# Mutating a nanobody against a stress-response A/B barrel protein

The target is a stress-response A/B barrel domain-containing protein from Verrucomicrobiae, possibly one domain of a longer chain. Its site combines a helical face with a neighbouring strand. The binder is a 122-residue nanobody, numbered sequentially rather than by an antibody scheme. All structures and binding outcomes here are computed, not measured.

Target: MIHYIAFYTLKDGVTSENIEEMIRMSRSRLLKINEAHNVRSGRTIQEKSEFPFFVSADFESMDKLAIFREDPQNLKFEREVIQPHTKDCKEYLFETEPGKDIKYS

Starting binder: EVQLQASGGGLVQAGGSLRLSCAASGSFIEEFSMAWYRQSPGKERELVAKSFARGTRYADSVKGRFTISNDAAKNTVDLQMNSLKPEDTAVYYCNALVVVEEGGPYEIENVWGQGTQVTVSS

The two are predicted to dock like this:
């Protein structure tokens, strides 16, 4: 299992209301993508943060992640949410053991 | 560090053909996609063609005239441009989305090459 996490910096002038909409849109768009499991997004609770917004999900393989990146719902999310409100992104991939995480966590 | 080197641009008359080539160098774990974008003066950069694991995507303005091909053995992506029009005049940029390892977790990097000028005369 591959854990994907994206950390975003925000453009100047992005408001708290903008971030709430970003969270709602991430759920409404990305939960429709069959390849993405355990989709999460959130805002920072810190007063100042380099990365005030994140998205994460799990994928069964690199191929499934690549399919997710080109899914029409992800492309809409990027156009409607990411491009208007963010300026930079750092994306990381972690390998996790399938079944072990379910069994022991 | 992954780097992209684009070549094959030039001057051609309308109706002619050109083949652009982009070579990737450096180490990476996985290639998610390779693509060609273009930018005309006074316009925003636009996608021309993309090759990814499950297929290809083309801008509507180039469908049927341009063909993208990926050679994984040579780490190259080519763009065959046929039936060229003056509107295709632009700087063409290659782009790759790759997975790399930099001392920690794997990272996804969006890599851009230098542009190559394509000029189509009427």
């Amino acid at each position: 299992m591959i854990h994907y996490i994206a950390f975003y910096t925000l453009k100047d002038g992005v408001t708290s209301e903008n971030i709430e909409e970003m969270i709602r849109m991430s759920r409404s768009r990305l939960l429709k993508i069959n390849e993405a499991h355990n989709v999460r997004s959130g805002r920072t609770i810190q007063e100042k943060s380099e990365f005030p917004f994140f998205v994460s999900a799990d994928f069964e393989s690199m191929d499934k992640l690549a399919i997710f990146r080109e899914d029409p719902q992800n492309l809409k999310f990027e156009r409607e949410v990411i491009q208007p409100h963010t300026k930079d992104c750092k994306e990381y991939l972690f390998e996790t053991e399938p079944g072990k995480d379910i069994k022991y966590s | 560090e992954v780097q992209l080197q684009a070549s094959g641009g030039g001057l051609v008359q309308a109706g002619g053909s050109l083949r652009l080539s982009c070579a990737a160098s450096g180490s990476f774990i996985e290639e998610f996609s390779m693509a060609w974008y273009r930018q005309s003066p006074g316009k925003e950069r636009e996608l021309v063609a993309k090759s990814f694991a499950r297929g290809t995507r083309y801008a509507d303005s180039v469908k049927g005239r341009f063909t993208i091909s990926n050679d994984a053995a040579k780490n190259t992506v080519d763009l065959q441009m046929n039936s060229l029009k003056p509107e295709d005049t632009a700087v063409y940029y290659c782009n790759a989305l790759v997975v790399v390892e930099e001392g920690g977790p794997y990272e996804i990097e969006n890599v851009w090459g230098q542009g190559t000028q394509v000029t189509v005369s009427s």

At the start, the binder's CDR1 and CDR2 cover the target's helical face from M62 to E70, while CDR3 runs along target strand residues E91 to F94. Each mutant is made from the running best and compared with it.

## R to K at position 57, I to F at position 108

After these mutations, the predicted affinity is much lower. Binder R57 in CDR2 forms a salt bridge with target E70, while I108 in CDR3 touches target Y4, E91 and L93. The mutant has no reliable pose. Lysine keeps the charge, so the bulky ring is a plausible but unproven culprit.

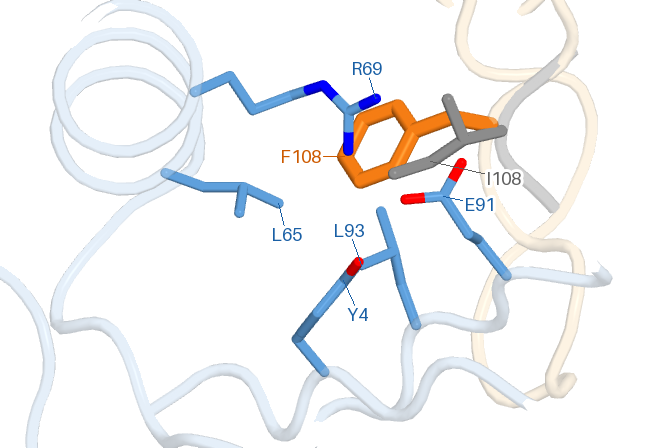
I to F at position 108, overlaid on the earlier pose near target Y4, E91 and L93, with the old side chain gray, the new orange and target residues blue. Dashes in these pictures mark polar contacts in a single prediction; the discussion ignores those that don't recur across predictions.

## P to W at position 105, Y to M at position 106, I to W at position 108

This variant should bind far less tightly than the running best. All three positions line the target strand, with binder P105 against target Y92 and F94, and binder Y106 against target M62 and L93. Two large indoles may crowd this stretch, but no dependable complex emerges to show it.

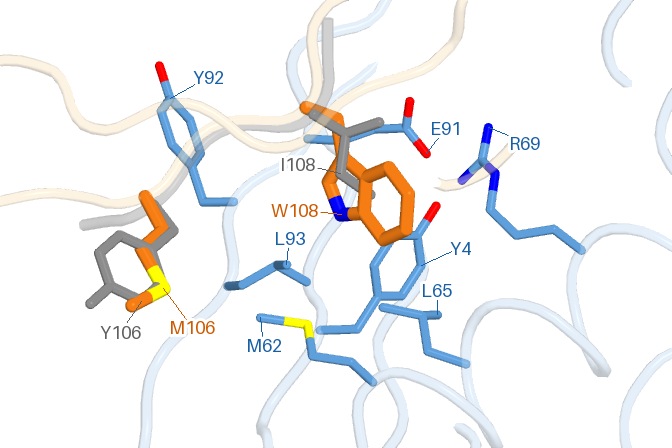
Y to M at position 106 and I to W at position 108, overlaid on the earlier pose near target M62, E91 and L93.

## P to D at position 105

It seems from the prediction that P to D binds far less strongly, and its placement becomes uncertain. Proline stiffens CDR3 and lays a nonpolar ring against target Y92 and F94. Aspartate probably sacrifices both advantages while putting a charge beside aromatic rings.

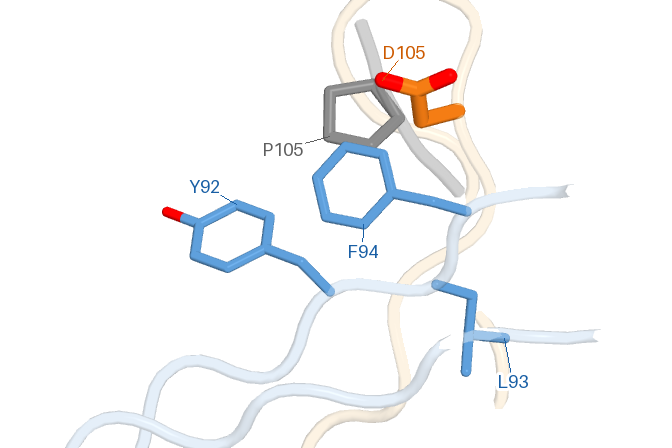
P to D at position 105, with target Y92, L93 and F94.

## Y to L at position 106, E to V at position 107

Consider this CDR3 pair. Relative to the running best, predicted affinity is sharply lowered. Binder Y106 rests on target M62 and L93, and binder E107 on target Y92. Leucine gives up the aromatic ring and valine the charge, but with no settled pose their effects cannot be separated.

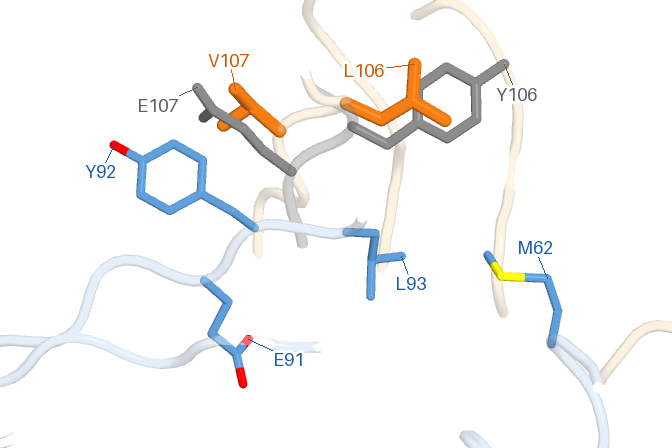
Y to L at position 106 and E to V at position 107, with target M62, Y92 and L93.

## E to I at position 107

Introduced into the binder, E to I gives an improved predicted affinity, and this mutant becomes the running best. Both side chains touch target Y92, but isoleucine offers the ring a nonpolar surface, and its branching suits an extended backbone. Either could explain the gain. Elsewhere, binder E30 moves away from the like-charged target D63, and binder F32 leaves target M62.

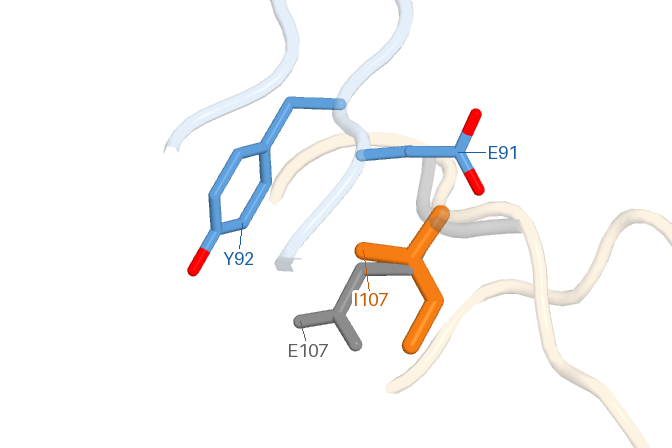
E to I at position 107, with target E91 and Y92.

## R to L at position 54, Y to R at position 106, I to T at position 108

This mutant should bind much less avidly than the running best. Binder R54 in CDR2 lies against target I67, while Y106 and I108 cover nonpolar surface around target L93. Making both CDR3 residues more polar may undermine that patch, though no convincing pose remains to inspect.

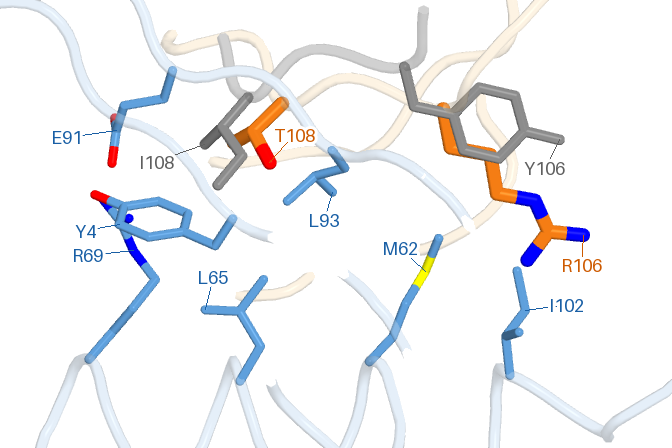
Y to R at position 106 and I to T at position 108, overlaid on the earlier pose near target M62, E91 and L93.

## Y to R at position 106

After Y to R alone, the predicted affinity is lower. Arginine keeps the backbone hydrogen bond with target L93 but loses tyrosine's packing against target M62 and L93. Binder F32 also replaces I29 on target M62. A flexible, charged chain appears to cover this patch less well than a ring.

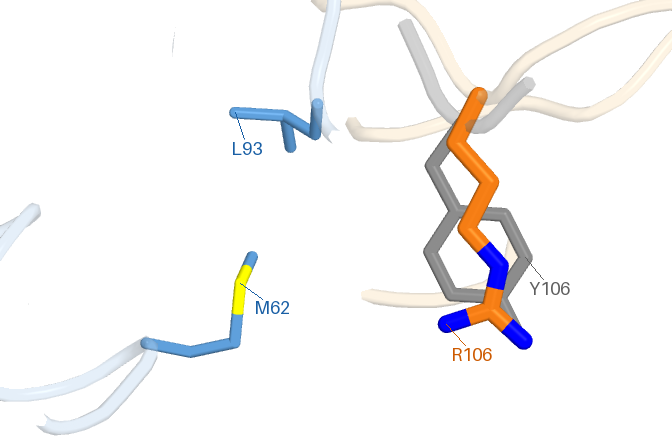
Y to R at position 106, with target M62 and L93.

## R to H at position 57, L to D at position 97, Y to F at position 106

This variant should bind less tightly than the running best. Binder F106 keeps tyrosine's contacts, and D97 in CDR3 turns packing against target R69 into a salt bridge. However, binder H57 loses the bridge to target E70, and binder E30 again approaches target D63. The new charge pair apparently fails to offset the other changes.

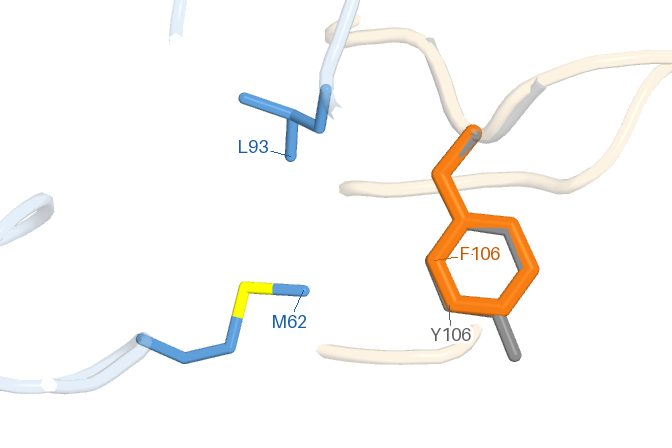
Y to F at position 106, with target M62 and L93.

## K to Y at position 50, Y to W at position 106, I to L at position 108

It seems that this variant binds far less strongly, with no trustworthy complex predicted. Tyrosine cannot reproduce the salt bridge from binder K50 in CDR2 to target E70. The other two mutations stay hydrophobic but reshape the surface facing target L93. Any of the three could be responsible.

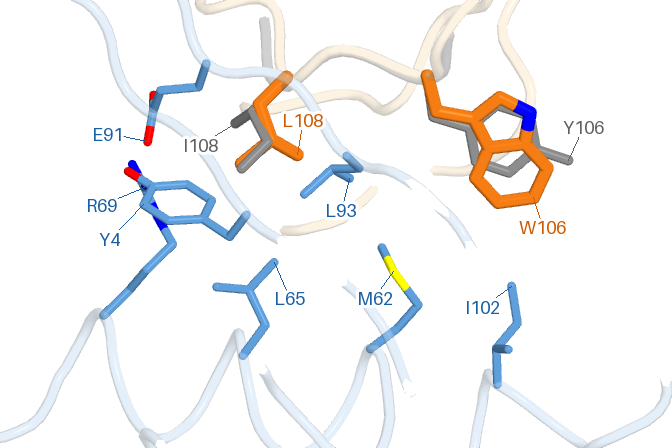
Y to W at position 106 and I to L at position 108, with target M62, E91 and L93.

## E to R at position 101, Y to R at position 106

Consider these two arginines in CDR3. The predicted affinity is lowered. Binder position 101 makes no lasting target contact with either charge. Binder R106 hydrogen-bonds to and touches target L93 but misses target M62. The result resembles that of R106 alone, suggesting that the lost ring matters most.

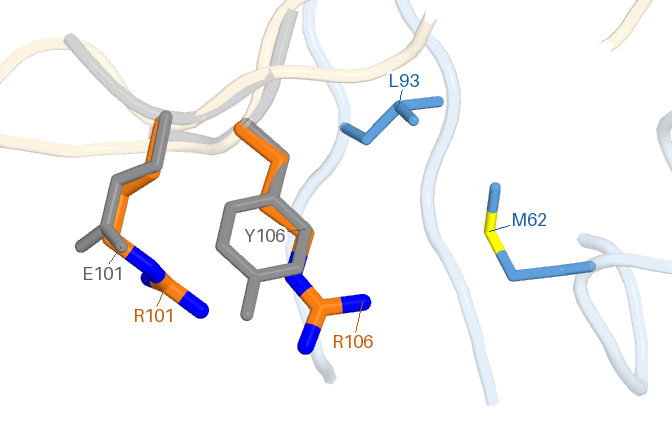
E to R at position 101 and Y to R at position 106, with target M62 and L93.

## F to R at position 32, F to M at position 52, Y to G at position 106

Together, these mutations severely compromise the predicted affinity and leave the pose unresolved. Each CDR loses a ring: binder F32 against target L65, A66 and R69, F52 against target E70, and Y106 against target M62 and L93. Lost packing is a likely cause, and the new arginine may also repel target R69.

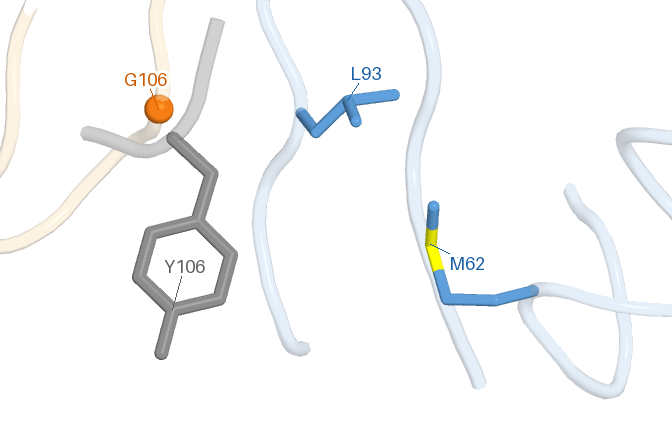
Y to G at position 106, with target M62 and L93.

## I to N at position 108

The I to N mutant should bind far less avidly, and it finds no well-defined pose. Binder I108 sits among target Y4, R69, E91 and L93, with its backbone hydrogen-bonded to target E91. Asparagine is similar in size but polar and less suited to strands, so this position seems to need a nonpolar residue.

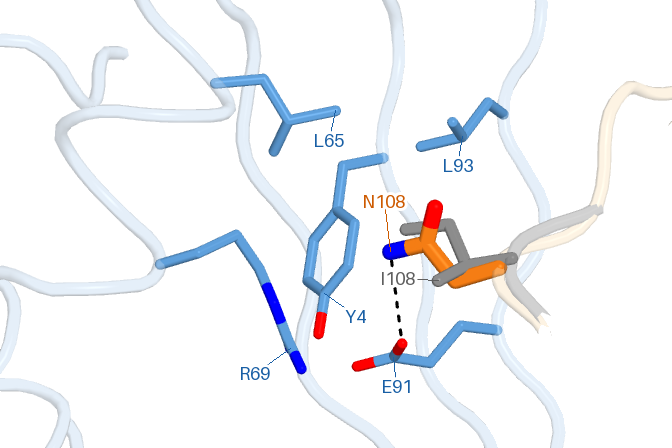
I to N at position 108, with target Y4, R69, E91 and L93.

## E to Y at position 30, F to L at position 32, E to R at position 101

After these mutations, the predicted affinity is higher, and all three are carried forward. Binder E30 in CDR1 touches only target M62, whereas Y30 also reaches target D63, K103 and Y104 and hydrogen-bonds to D63. Binder L32 keeps target L65 and A66 but releases R69, and binder R101 makes no lasting contact.

Binder I29 gains a backbone hydrogen bond to target K103, binder Y106 shifts from target M62 to I102, and binder I108 loses target R69 and L93. Replacing an acid near target D63 with a ring that reaches the target's loop plausibly helps, although no mutant isolates it.

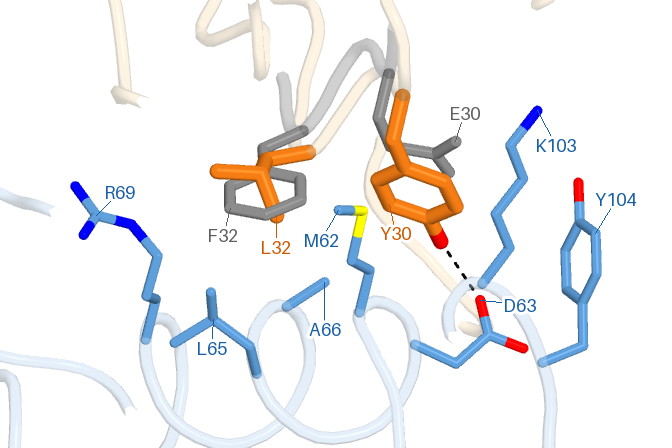
E to Y at position 30 and F to L at position 32, with target M62, D63, L65, A66, K103 and Y104.

## Y to R at position 106, alongside binder Y30

The Y to R variant should bind less tightly than the running best. The backbone bond with target L93 survives, but tyrosine's packing against target L93 and I102 disappears. Binder I29 and Y30 also let go of target K103, so the ring may help support CDR1's hold on the target loop.

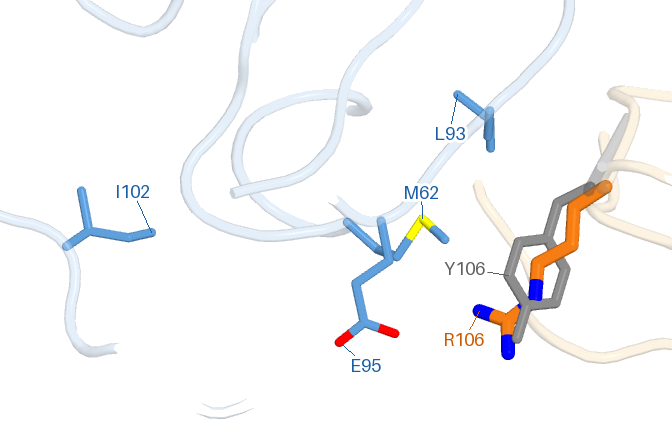
Y to R at position 106, with target M62, L93, E95 and I102.

## I to L at position 29, I to F at position 108

It seems from the prediction that this variant binds much less strongly. Binder L29 keeps the backbone bond to target K103 and trades packing on target M62 for K103. Binder F108 touches more than isoleucine, reaching target Y4, L65, R69 and L93, but loses the backbone hydrogen bond with target E91. The ring may pry the strands apart, though position 29 could contribute.

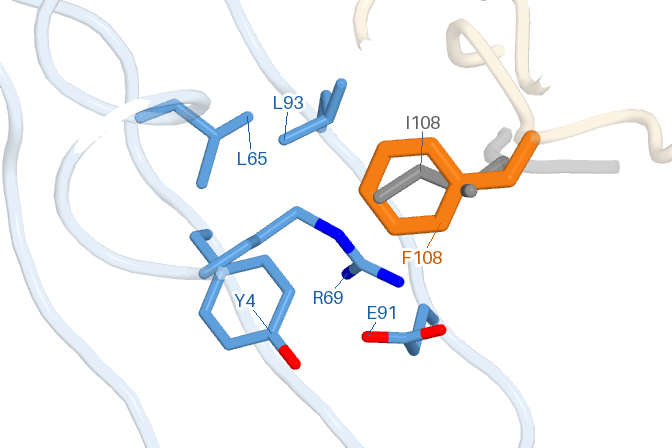
I to F at position 108, with target Y4, L65, R69, E91 and L93.

## F to D at position 28

Consider F to D in CDR1. The predicted affinity is neither clearly raised nor lowered, and the running best keeps F28. Neither side chain holds a target contact, which probably explains the tolerance. Binder I29 leaves target M62 at no evident cost.

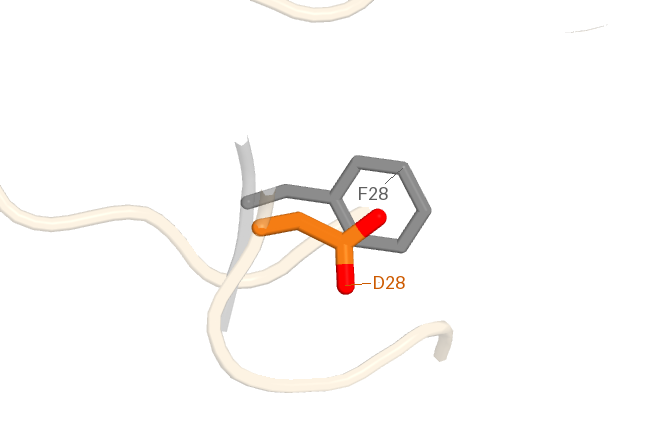
F to D at position 28, with no target residue near enough to draw.

## I to Q at position 29, L to K at position 32

Introduced into CDR1, this pair greatly compromises the predicted affinity, and no reliable pose is found. Binder I29 touches target M62, and binder L32 covers target L65 and A66. Polar replacements probably suit this nonpolar surface poorly, and lysine would also sit near the positive target R69.

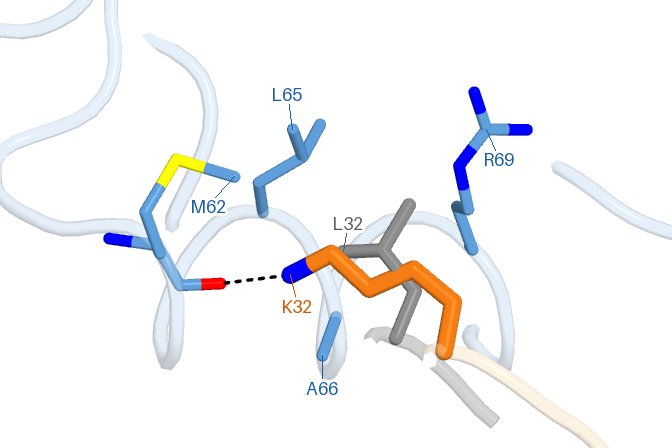
L to K at position 32, with target M62, L65, A66 and R69.

## G to R at position 55, I to V at position 108

This mutant should bind more avidly and becomes the running best. Binder G55 in CDR2 has no target contact, but R55 lies against target I67, and binder F52 and A53 join it there. Binder V108 retains isoleucine's packing and backbone bond with target E91, while binder Y106 leaves target I102. Fuller coverage of target I67 may explain the gain, but valine's share is unknown.

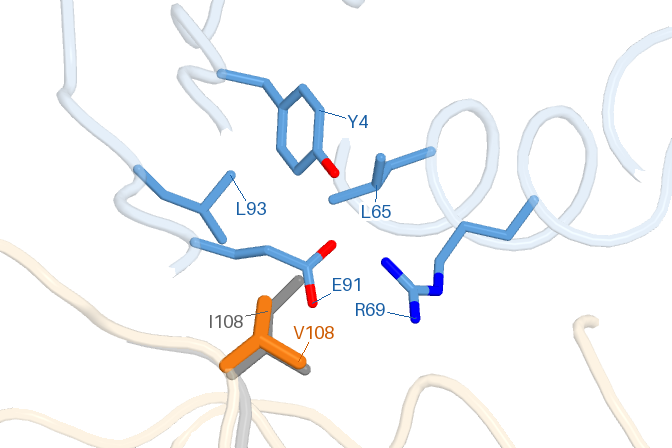
I to V at position 108, with target Y4, R69, E91 and L93.

## R to G at position 54, Y to R at position 106, V to I at position 108

After these mutations, the predicted affinity is lower. Binder R54 by now forms a salt bridge with target D63, which glycine removes. Binder R106 keeps its backbone bond but loses tyrosine's contact with target E95, and CDR1 slips from target K103. Binder I108 adds packing against target Y4 and L93, apparently too little to compensate.

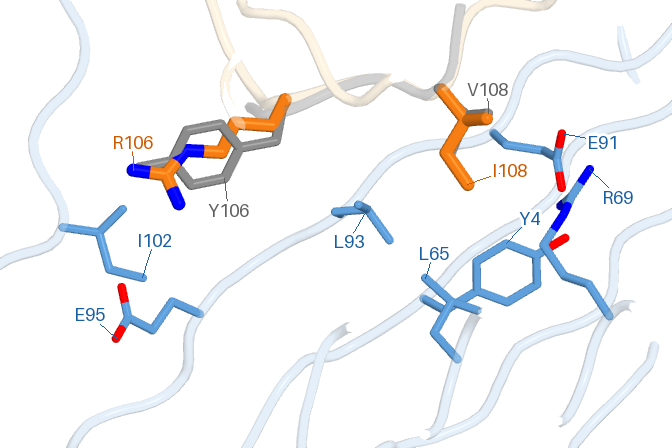
Y to R at position 106 and V to I at position 108, with target Y4, E91, L93 and E95.

## The overall best and what the target wants

The overall best carries E to Y at position 30, F to L at position 32, G to R at position 55, E to R at position 101, E to I at position 107 and I to V at position 108. It is predicted to bind far better than the start, with a confidently modelled interface.

Final binder: EVQLQASGGGLVQAGGSLRLSCAASGSFIYELSMAWYRQSPGKERELVAKSFARRTRYADSVKGRFTISNDAAKNTVDLQMNSLKPEDTAVYYCNALVVVREGGPYIVENVWGQGTQVTVSS

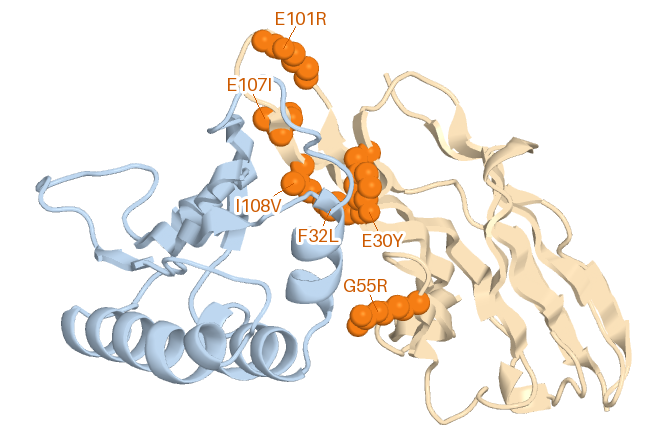
The final complex, with the target pale blue, the binder pale orange and side chains that differ from the start as orange spheres.

The predictions favor a CDR3 that pairs with the target strand through backbone hydrogen bonds from binder positions 106 and 108 to target L93 and E91. This stretch does best with proline at 105 against target Y92 and F94, tyrosine at 106, isoleucine at 107 against target Y92, and a nonpolar, beta-branched valine or isoleucine at 108.

On the helical face, they favor binder Y30 between target D63 and the K103 loop, with nonpolar residues at binder positions 29 and 32. In CDR2, binder K50 and R57 pair with target E70, R54 pairs with target D63, and F52, A53 and R55 cover target I67. These preferences rest on combined mutations and are less certain. Binder positions 28 and 101 appear tolerant.

The predictions argue against aspartate at binder position 105, arginine at 106, and asparagine or probably large rings at 108. Extra side-chain contact appears not to be worth a lost backbone bond to the target strand.